The target, a bacterial glyoxalase: MEGEIVMTRGIDHIGMTVPSIEEATAFFQEAFGAEVSYDVQRPEQEPMAGDEVEKQLGLPEGTSIIHMRLLRIGDGPTFELFELGTEPDKEPLRISDIGIHHFAFYVDNIEQASERFEAAGGSLLSPPHSLDDEEDGPHNAGVYGKTPWGSLVELIKYPDGVDYPKGSEAPRWTPPKN

The starting design, a 71-residue minibinder: GPDVDSVSTPEAVREILERLLERFRAVKEDIQGSAQVAALMFRAIRNLPDPEVQAEFRRELRQEIREAYRQ

Modelled complex:
């Protein structure tokens, strides 16, 4: 049956600047079972820098990129990690800042995932807790935490589903079943 | 490899990191091997009981890894 046109099929990847790609790789591997796909800029090469790169990527003048790595985490999109020539001096974004301040990882067992997160060097902001409103359910839960370098992340599960309001036709993504 | 889980003093962790950093330099062109060695280095730092000391060791290790890639 013809007639379906698909213009955008979803988020392909998410970019994240980290102070060290090796540190971030180690953390995401231990906490979430991340796998390295490949590097697109290696520290042995000349850094990505200069006027053309600055224009193409929207970089501040004098910024260089020394390492770029792609990670795959579960069934989600790729994480594209960036390490700059000079370690950034600003803290990671908070929820009170404009921009992308966190990512959430869907986990089947939030207690075990919380333990793995802390064992990998992360710090949870609270114990796992219930969700609210449309996401409320006796087995639904979430919790925020920080990576070793301070980036905000979230662990979440909602096996009881979401109580979508009337007229909603865009269900949220959920991971494939095992 | 070194037993990174059994050491917890700054002096002992520093000795482990020195050996692992040498291995990292030897395998840095192997994306899987170098990532595994780096993971051991950051795991060793987590054995330190003082979070402020851990953070200091992580900052130093980040710079050592950058230098290792330049050599």
């Amino acid at each position: 049956m013809e007639g379906e046109i698909v213009m955008t099929r979803g988020i392909d990847h998410i970019g994240m600047t980290v102070p060290s790609i090796e540190e971030a790789t180690a953390f995401f591997q231990e906490a979430f079972g991340a796998e390295v796909s490949y590097d697109v800029q290696r520290p042995e090469q000349e850094p990505m820098a200069g006027d053309e790169v600055e224009k193409q990527l929207g970089l501040p003048e004098g910024t260089s990129i020394i390492h770029m790595r792609l990670l795959r985490i579960g069934d989600g999109p790729t994480f594209e990690l960036f390490e700059l020539g000079t370690e950034p001096d600003k803290e990671p974004l908070r929820i009170s800042d404009i921009g992308i301040h966190h990512f959430a990882f869907y986990v089947d067992n939030i207690e075990q995932a919380s333990e793995r997160f802390e064992a990998a060097g992360g710090s949870l902001l609270s114990p796992p807790h219930s969700l609210d409103d449309e996401e409320d359910g006796p087995h639904n839960a979430g919790v925020y935490g920080k990576t070793p370098w301070g980036s905000l992340v979230e662990l979440i599960k909602y096996p009881d589903g979401v109580d979508y309001p009337k007229g909603s036709e865009a269900p949220r993504w959920t991971p494939p079943k095992n | 490899g070194p037993d990174v889980d059994s050491v917890s003093t700054p002096e002992a962790v520093r000795e482990i990191l020195e050996r692992l950093l040498e291995r990292f330099r030897a395998v840095k062109e192997d994306i899987q091997g170098s990532a595994q060695v780096a993971a051991l280095m950051f795991r060793a730092i987590r054995n330190l009981p003082d979070p402020e000391v851990q953070a200091e060791f992580r900052r130093e290790l980040r710079q050592e890894i950058r230098e290792a890639y330049r050599q």

The site centred on an acidic target helix carrying Glu22, Glu23 and Glu30, with the small Ala26 between them. Nearby lay the target's Val36 strand and its loops around Pro19, Pro43 and Glu87. The binder met this surface mainly with its third and fourth helices, combining arginines with hydrophobic side chains. All structures and binding changes described here were computed, and none was measured.

The first candidate, Y69D, replaced a tyrosine in binder helix 4 that hydrogen-bonded to target Glu22 and lay against Pro43, Glu44 and His67. The result was a large predicted loss. The binder could no longer be placed reliably, probably because aspartate both removed the ring and brought negative charge to an acidic patch.

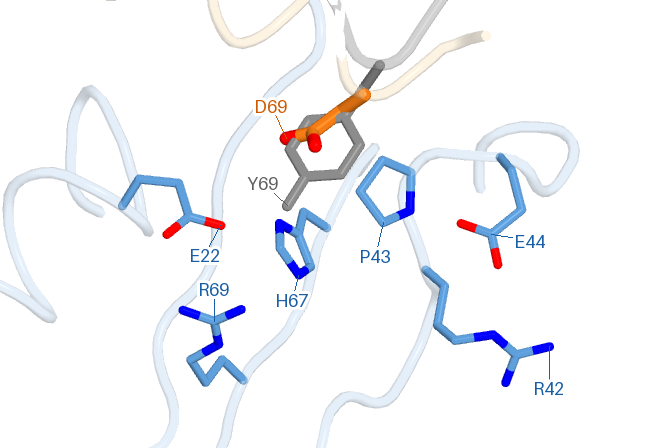
Y69D is shown with the old side chain in gray, the new one in orange, and target residues including Glu22, Pro43, Glu44 and His67 in blue. In every panel, a dashed line is a polar contact in that particular model; the text follows the consensus of the predictions, so the two can differ.

F24G+F42I changed two binder phenylalanines, which rested on target Glu22 and Glu23 respectively. The pair was predicted to destabilize the complex severely, and no dependable binding arrangement emerged. The rings may have covered the glutamates' carbon chains in a way smaller residues could not, though their roles were not separated.

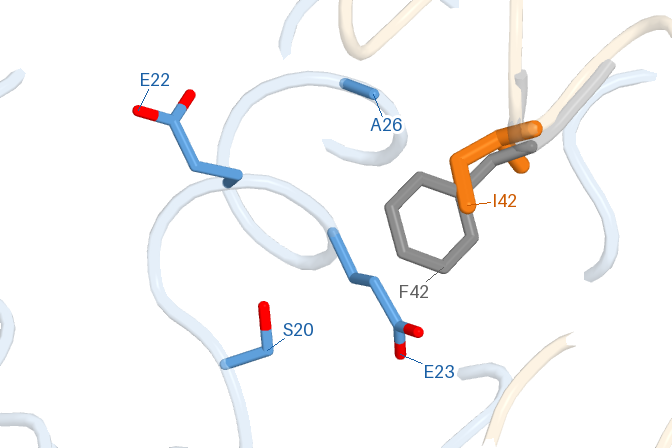
F42I is shown beside target Ser20, Glu22, Glu23 and Ala26.

Next came E29Q+I31V+R46K+R58Q. Binder Glu29 sat near the like-charged target Glu44, and binder Ile31 touched target Val36, Tyr38, Asp39 and Arg69. Binder Arg46 and Arg58 formed salt bridges with target Glu30 and Glu23 respectively. A predicted loss followed. The binder's new Gln29 hydrogen-bonded to Glu44 and its Lys46 kept the arginine's contacts, but the valine reached less of the target and Gln58 only grazed Glu23. Reduced packing and the missing salt bridge were the likelier costs.

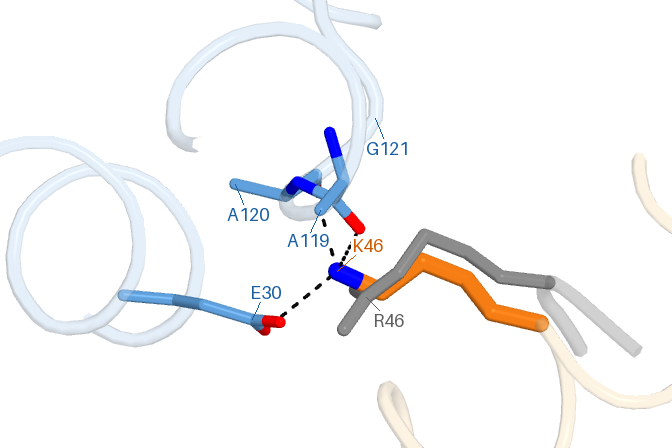
R46K is shown with target Glu30, Ala119, Ala120 and Gly121.

In P2V+D3S+I16L+Y69R, only the tyrosine, with its hydrogen bond to target Glu22 and packing around Pro43, had been in steady contact. This candidate was predicted to destabilize the complex. The new arginine paired with Glu22 and still touched Pro43, but it approached the target's own Arg69, and the backbone hydrogen bond from binder Lys28 to target Arg42 disappeared. Repulsion and lost ring packing plausibly outweighed the new salt bridge.

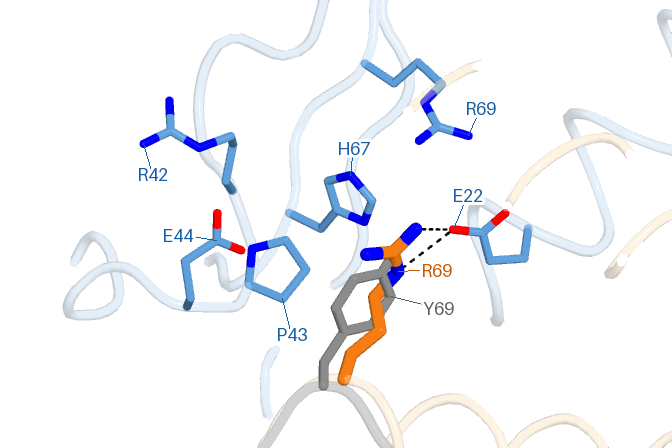
Y69R is shown among target Glu22, Arg42, Pro43 and Arg69.

E29M+R46Q+R58G+R62I replaced the binder glutamate near target Glu44, along with arginines that bridged to target Glu30, Glu23 and Glu87. The predicted loss was large, and the binder's position became uncertain. Removing so much positive charge opposite an acidic surface was the likely cause.

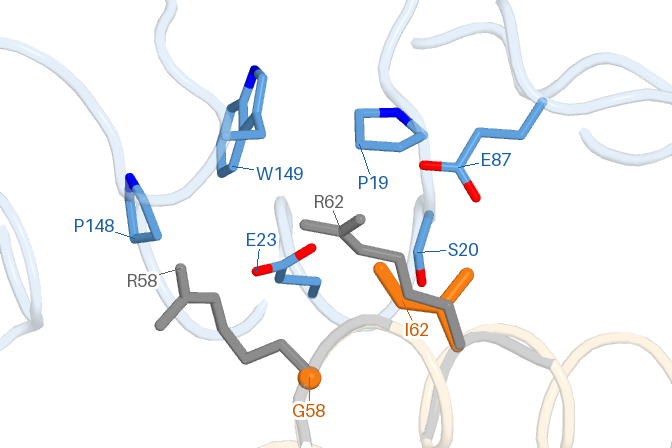
R62I and R58G are overlaid on the earlier design's pose, near target Pro19, Glu23, Glu87 and Pro148.

A39Y enlarged an alanine in binder helix 3 that touched target Ala26. It gave a predicted loss. The tyrosine kept that contact and also reached target Glu30, so the contacts alone did not explain the result. A long, rigid ring may have fitted poorly between the helices.

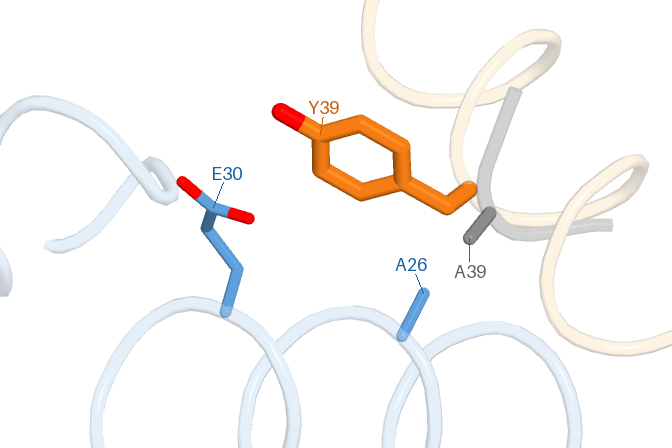
A39Y is shown opposite target Ala26 and Glu30.

F24L+E29D+F42N+I65T altered the binder residues covering target Glu22 (Phe24 and Ile65) and Glu23 (Phe42), plus the acid near target Glu44. The complex was predicted to be strongly destabilized, with no trustworthy placement of the binder. Smaller or more polar side chains probably eroded the hydrophobic cover over the target helix.

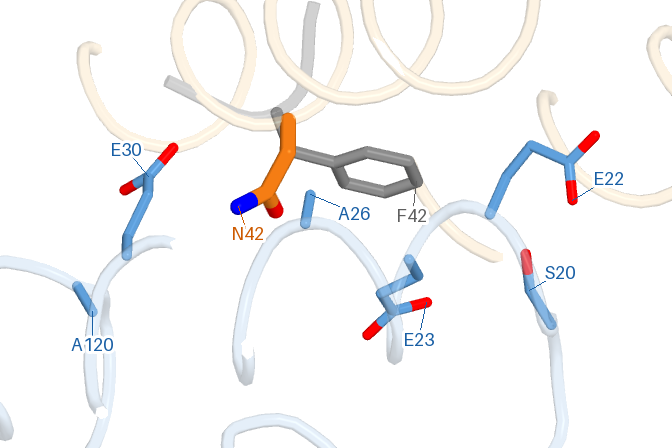
F42N is shown with target Ser20, Glu22, Glu23 and Ala26 nearby.

A35T changed an alanine in binder helix 3 that only brushed target Glu22 and Thr25. It produced a predicted gain and became the current lead. The threonine settled against Thr25, apparently filling a small gap, although binder Ile31 lost contact with target Tyr38 and binder Tyr69 with target His67.

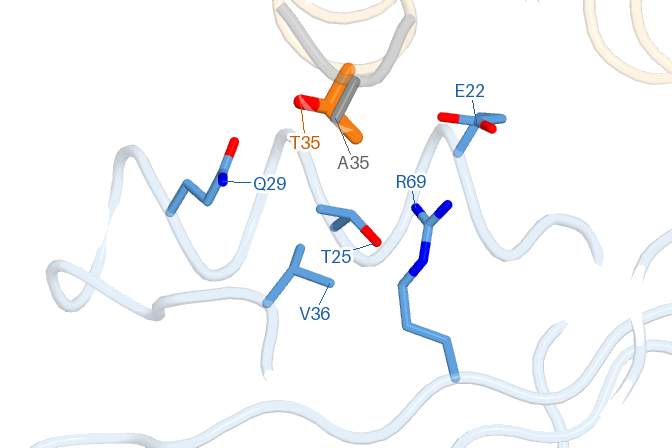
A35T is shown near target Glu22, Thr25 and Val36.

T35L then exchanged that threonine, resting on target Thr25, for leucine. Relative to the current lead, this was a predicted loss. The binder adopted a different pose, with the leucine against target Glu115 and Ala119, suggesting that the original space was too small for it.

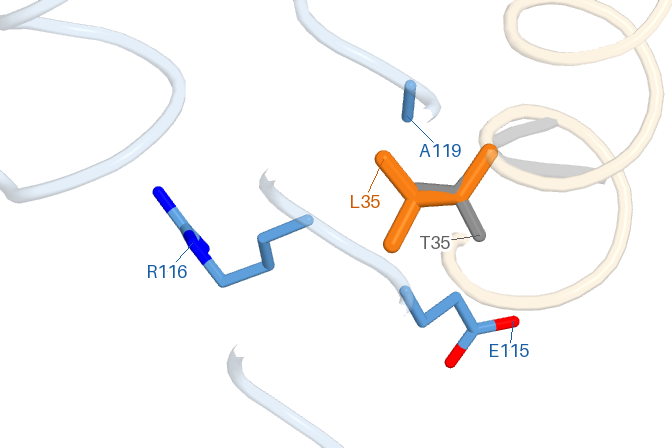
T35L is shown with the old binder overlaid on the new pose, beside target Glu115, Arg116 and Ala119.

F24H+R58V replaced the binder ring on target Glu22 and the arginine that, in the current lead, bridged to target Glu23 and hydrogen-bonded to the Pro148 backbone. A large predicted loss resulted. Histidine kept the Glu22 contact and added a hydrogen bond, whereas valine hardly reached Glu23, and binder Arg62 lost its bridge to target Glu87. This pointed toward R58V, without clearing the histidine.

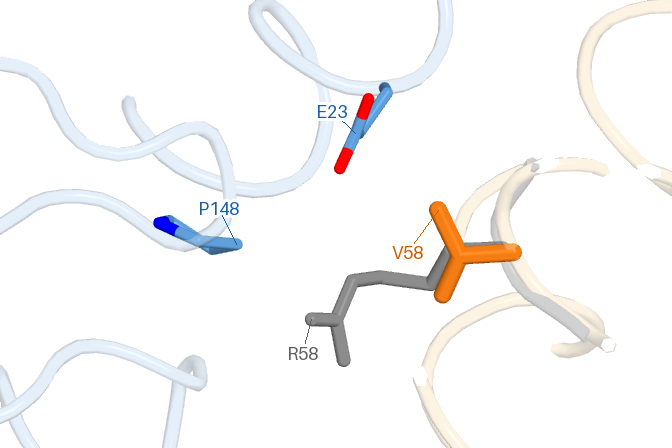
R58V is shown with target Glu23 and Pro148.

K28R+F42R placed arginines at binder Lys28, whose backbone bonded to target Arg42, and at binder Phe42, which lay on target Glu23. The mutations were predicted to destabilize the complex greatly, and no reliable pose remained. Since a backbone bond need not depend on the side chain, losing the phenylalanine seemed the likelier cause, even with an acid available to its replacement.

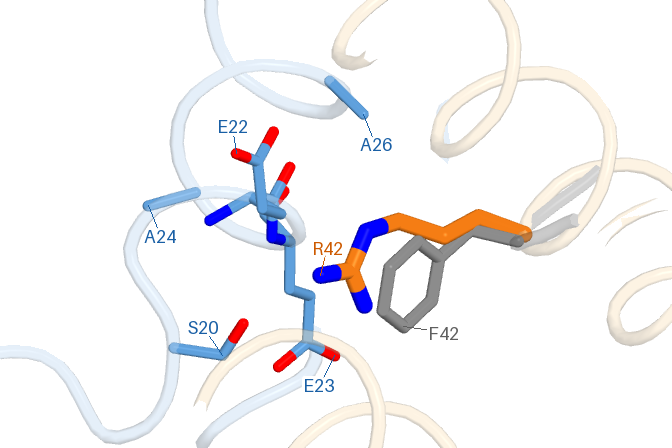
F42R is overlaid on the earlier design's pose, near target Glu22, Glu23 and Ala26.

A39I+R62Y changed binder Ala39, by now scarcely in contact with target Ala26, and binder Arg62, which lay on target Pro19 and Ser20 and bridged to Glu23 and Glu87. The pair was predicted to stabilize the complex and joined A35T in the current lead. Isoleucine spanned target Ala26, Gln29 and Glu30, perhaps fitting where the longer tyrosine had not. Binder Tyr62 gave up the salt bridges but kept the packing and hydrogen-bonded to Glu23. Neither mutation was tested alone.

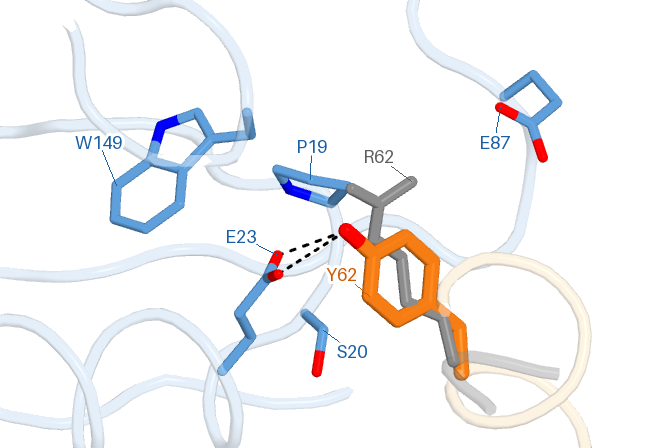
R62Y is shown among target Pro19, Ser20, Glu23 and Glu87.

A38L+R43A altered binder helix 3 at an alanine that lightly touched target Glu22 and Ala26 and an arginine that bridged to target Glu30. This brought a large predicted loss. The leucine pressed against Glu22, but the salt bridge was gone, and binder Phe24, Lys28 and Ile39 lost their respective contacts with target Glu22, Arg42 and Gln29. The added bulk may have wedged the surfaces apart, though the missing charge could also have been responsible.

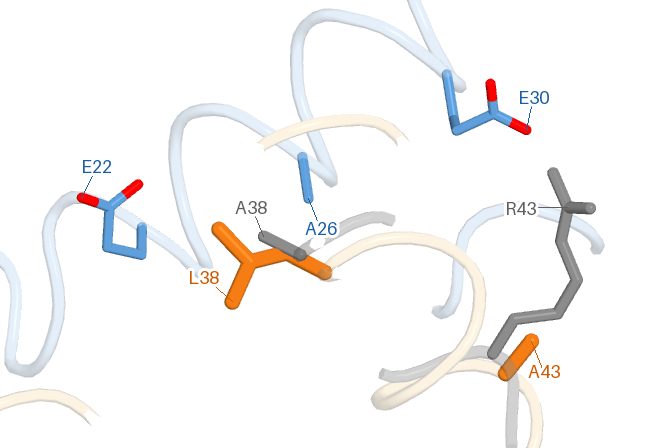
A38L and R43A are shown opposite target Glu22, Ala26 and Glu30.

E29Y by itself replaced the binder loop glutamate close to target Glu44. Predicted binding was essentially unchanged, and the current lead stayed. The ring lay against Glu44 and removed the like-charge pairing, but binder Tyr69 lost contact with target Glu44 and His67, which may have cancelled any benefit.

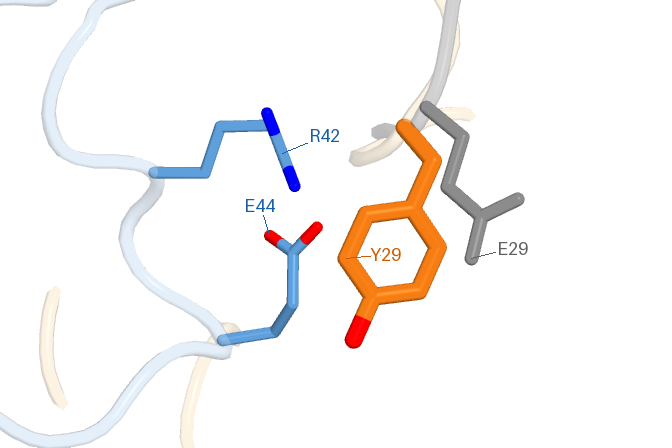
E29Y is shown beside target Arg42 and Glu44.

E29Y+S34T+Y62R+A68V again replaced the glutamate near target Glu44. It also changed binder Ser34, which skimmed target Glu22, binder Tyr62, which lay on target Pro19, Ser20 and Glu23, and binder Ala68, which had no lasting target contact. The combination gave a predicted gain and became the current lead. The restored Arg62 bridged to target Glu23 and Glu87, binder Gln63 gained a hydrogen bond to Glu87, and binder Tyr29 rested on Glu44, although binder Tyr69 lost its hydrogen bond to Glu22. The new threonine and valine added no contacts of their own. With E29Y neutral alone, the renewed interactions with Glu87 were a plausible source of the gain, but no candidate isolated them.

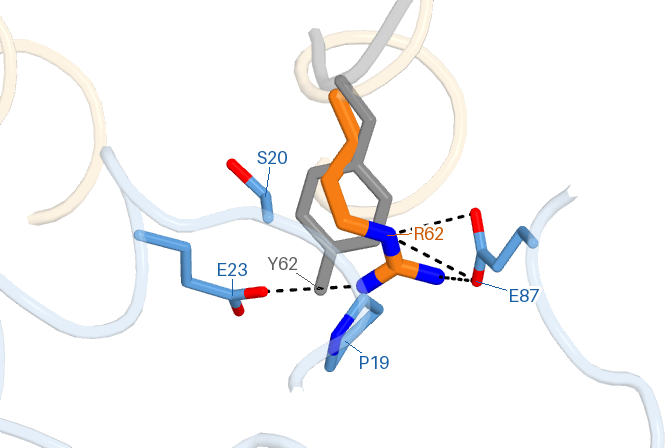
Y62R is shown among target Pro19, Ser20, Glu23 and Glu87.

R58M+I65H replaced the binder arginine that engaged target Glu23 and Pro148, and the isoleucine lying on target Glu22. It was predicted to destabilize the complex severely. Both new side chains touched their respective glutamates, but methionine made neither the salt bridge nor the backbone hydrogen bond, and binder Arg46 lost its bridge to target Glu30. Loss of charge at position 58 was again a likely cause, with the more polar histidine possibly adding to it.

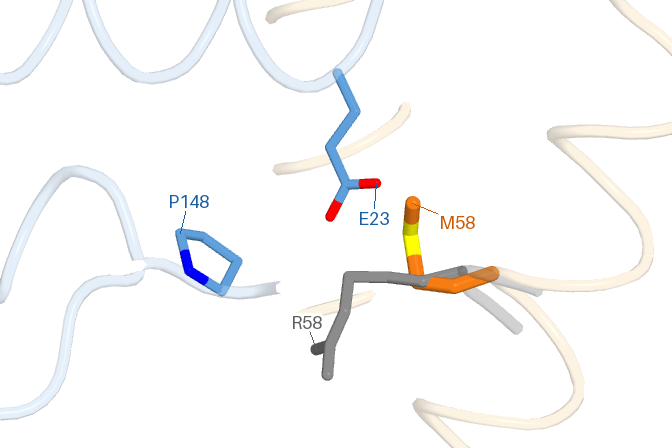
R58M is shown with target Glu23 and Pro148.

The best design overall carried E29Y+S34T+A35T+A39I+A68V, with position 62 back at its original arginine. It showed a large predicted gain over the start, and its interface was modelled with confidence.

Its sequence: GPDVDSVSTPEAVREILERLLERFRAVKYDIQGTTQVAILMFRAIRNLPDPEVQAEFRRELRQEIREVYRQ

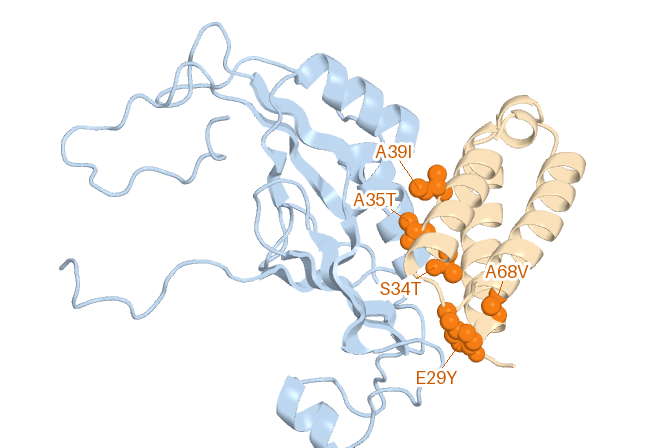
The whole final complex is shown with the target in pale blue, the binder in pale orange, and the side chains that differ from the start as orange spheres.

For this target, the predictions favored a hydrophobic cover over the acidic helix, bordered by positive charge. Binder Arg58 and Arg62 met target Glu23, with Arg62 also reaching Glu87, while binder Arg43 and Arg46 met target Glu30. Every candidate that replaced Arg58 gave a predicted loss, though always alongside other mutations, whereas position 62 could accommodate tyrosine. The cover came from binder Phe24 and Ile65 over target Glu22 and binder Phe42 over target Glu23, and combinations replacing these brought large predicted losses. At the edge, tyrosine was preferred at binder position 69, against target Pro43, and binder Ile31 covered target Val36 and Asp39.

Along binder helix 3, the predictions favored compact, branched side chains: threonine at 35 against target Thr25 and, less certainly, isoleucine at 39 over target Ala26. They argued against leucine at 35, tyrosine at 39 and possibly leucine at 38, and against placing aspartate or arginine at 69 or trading the hydrophobic cover for polar or charged residues.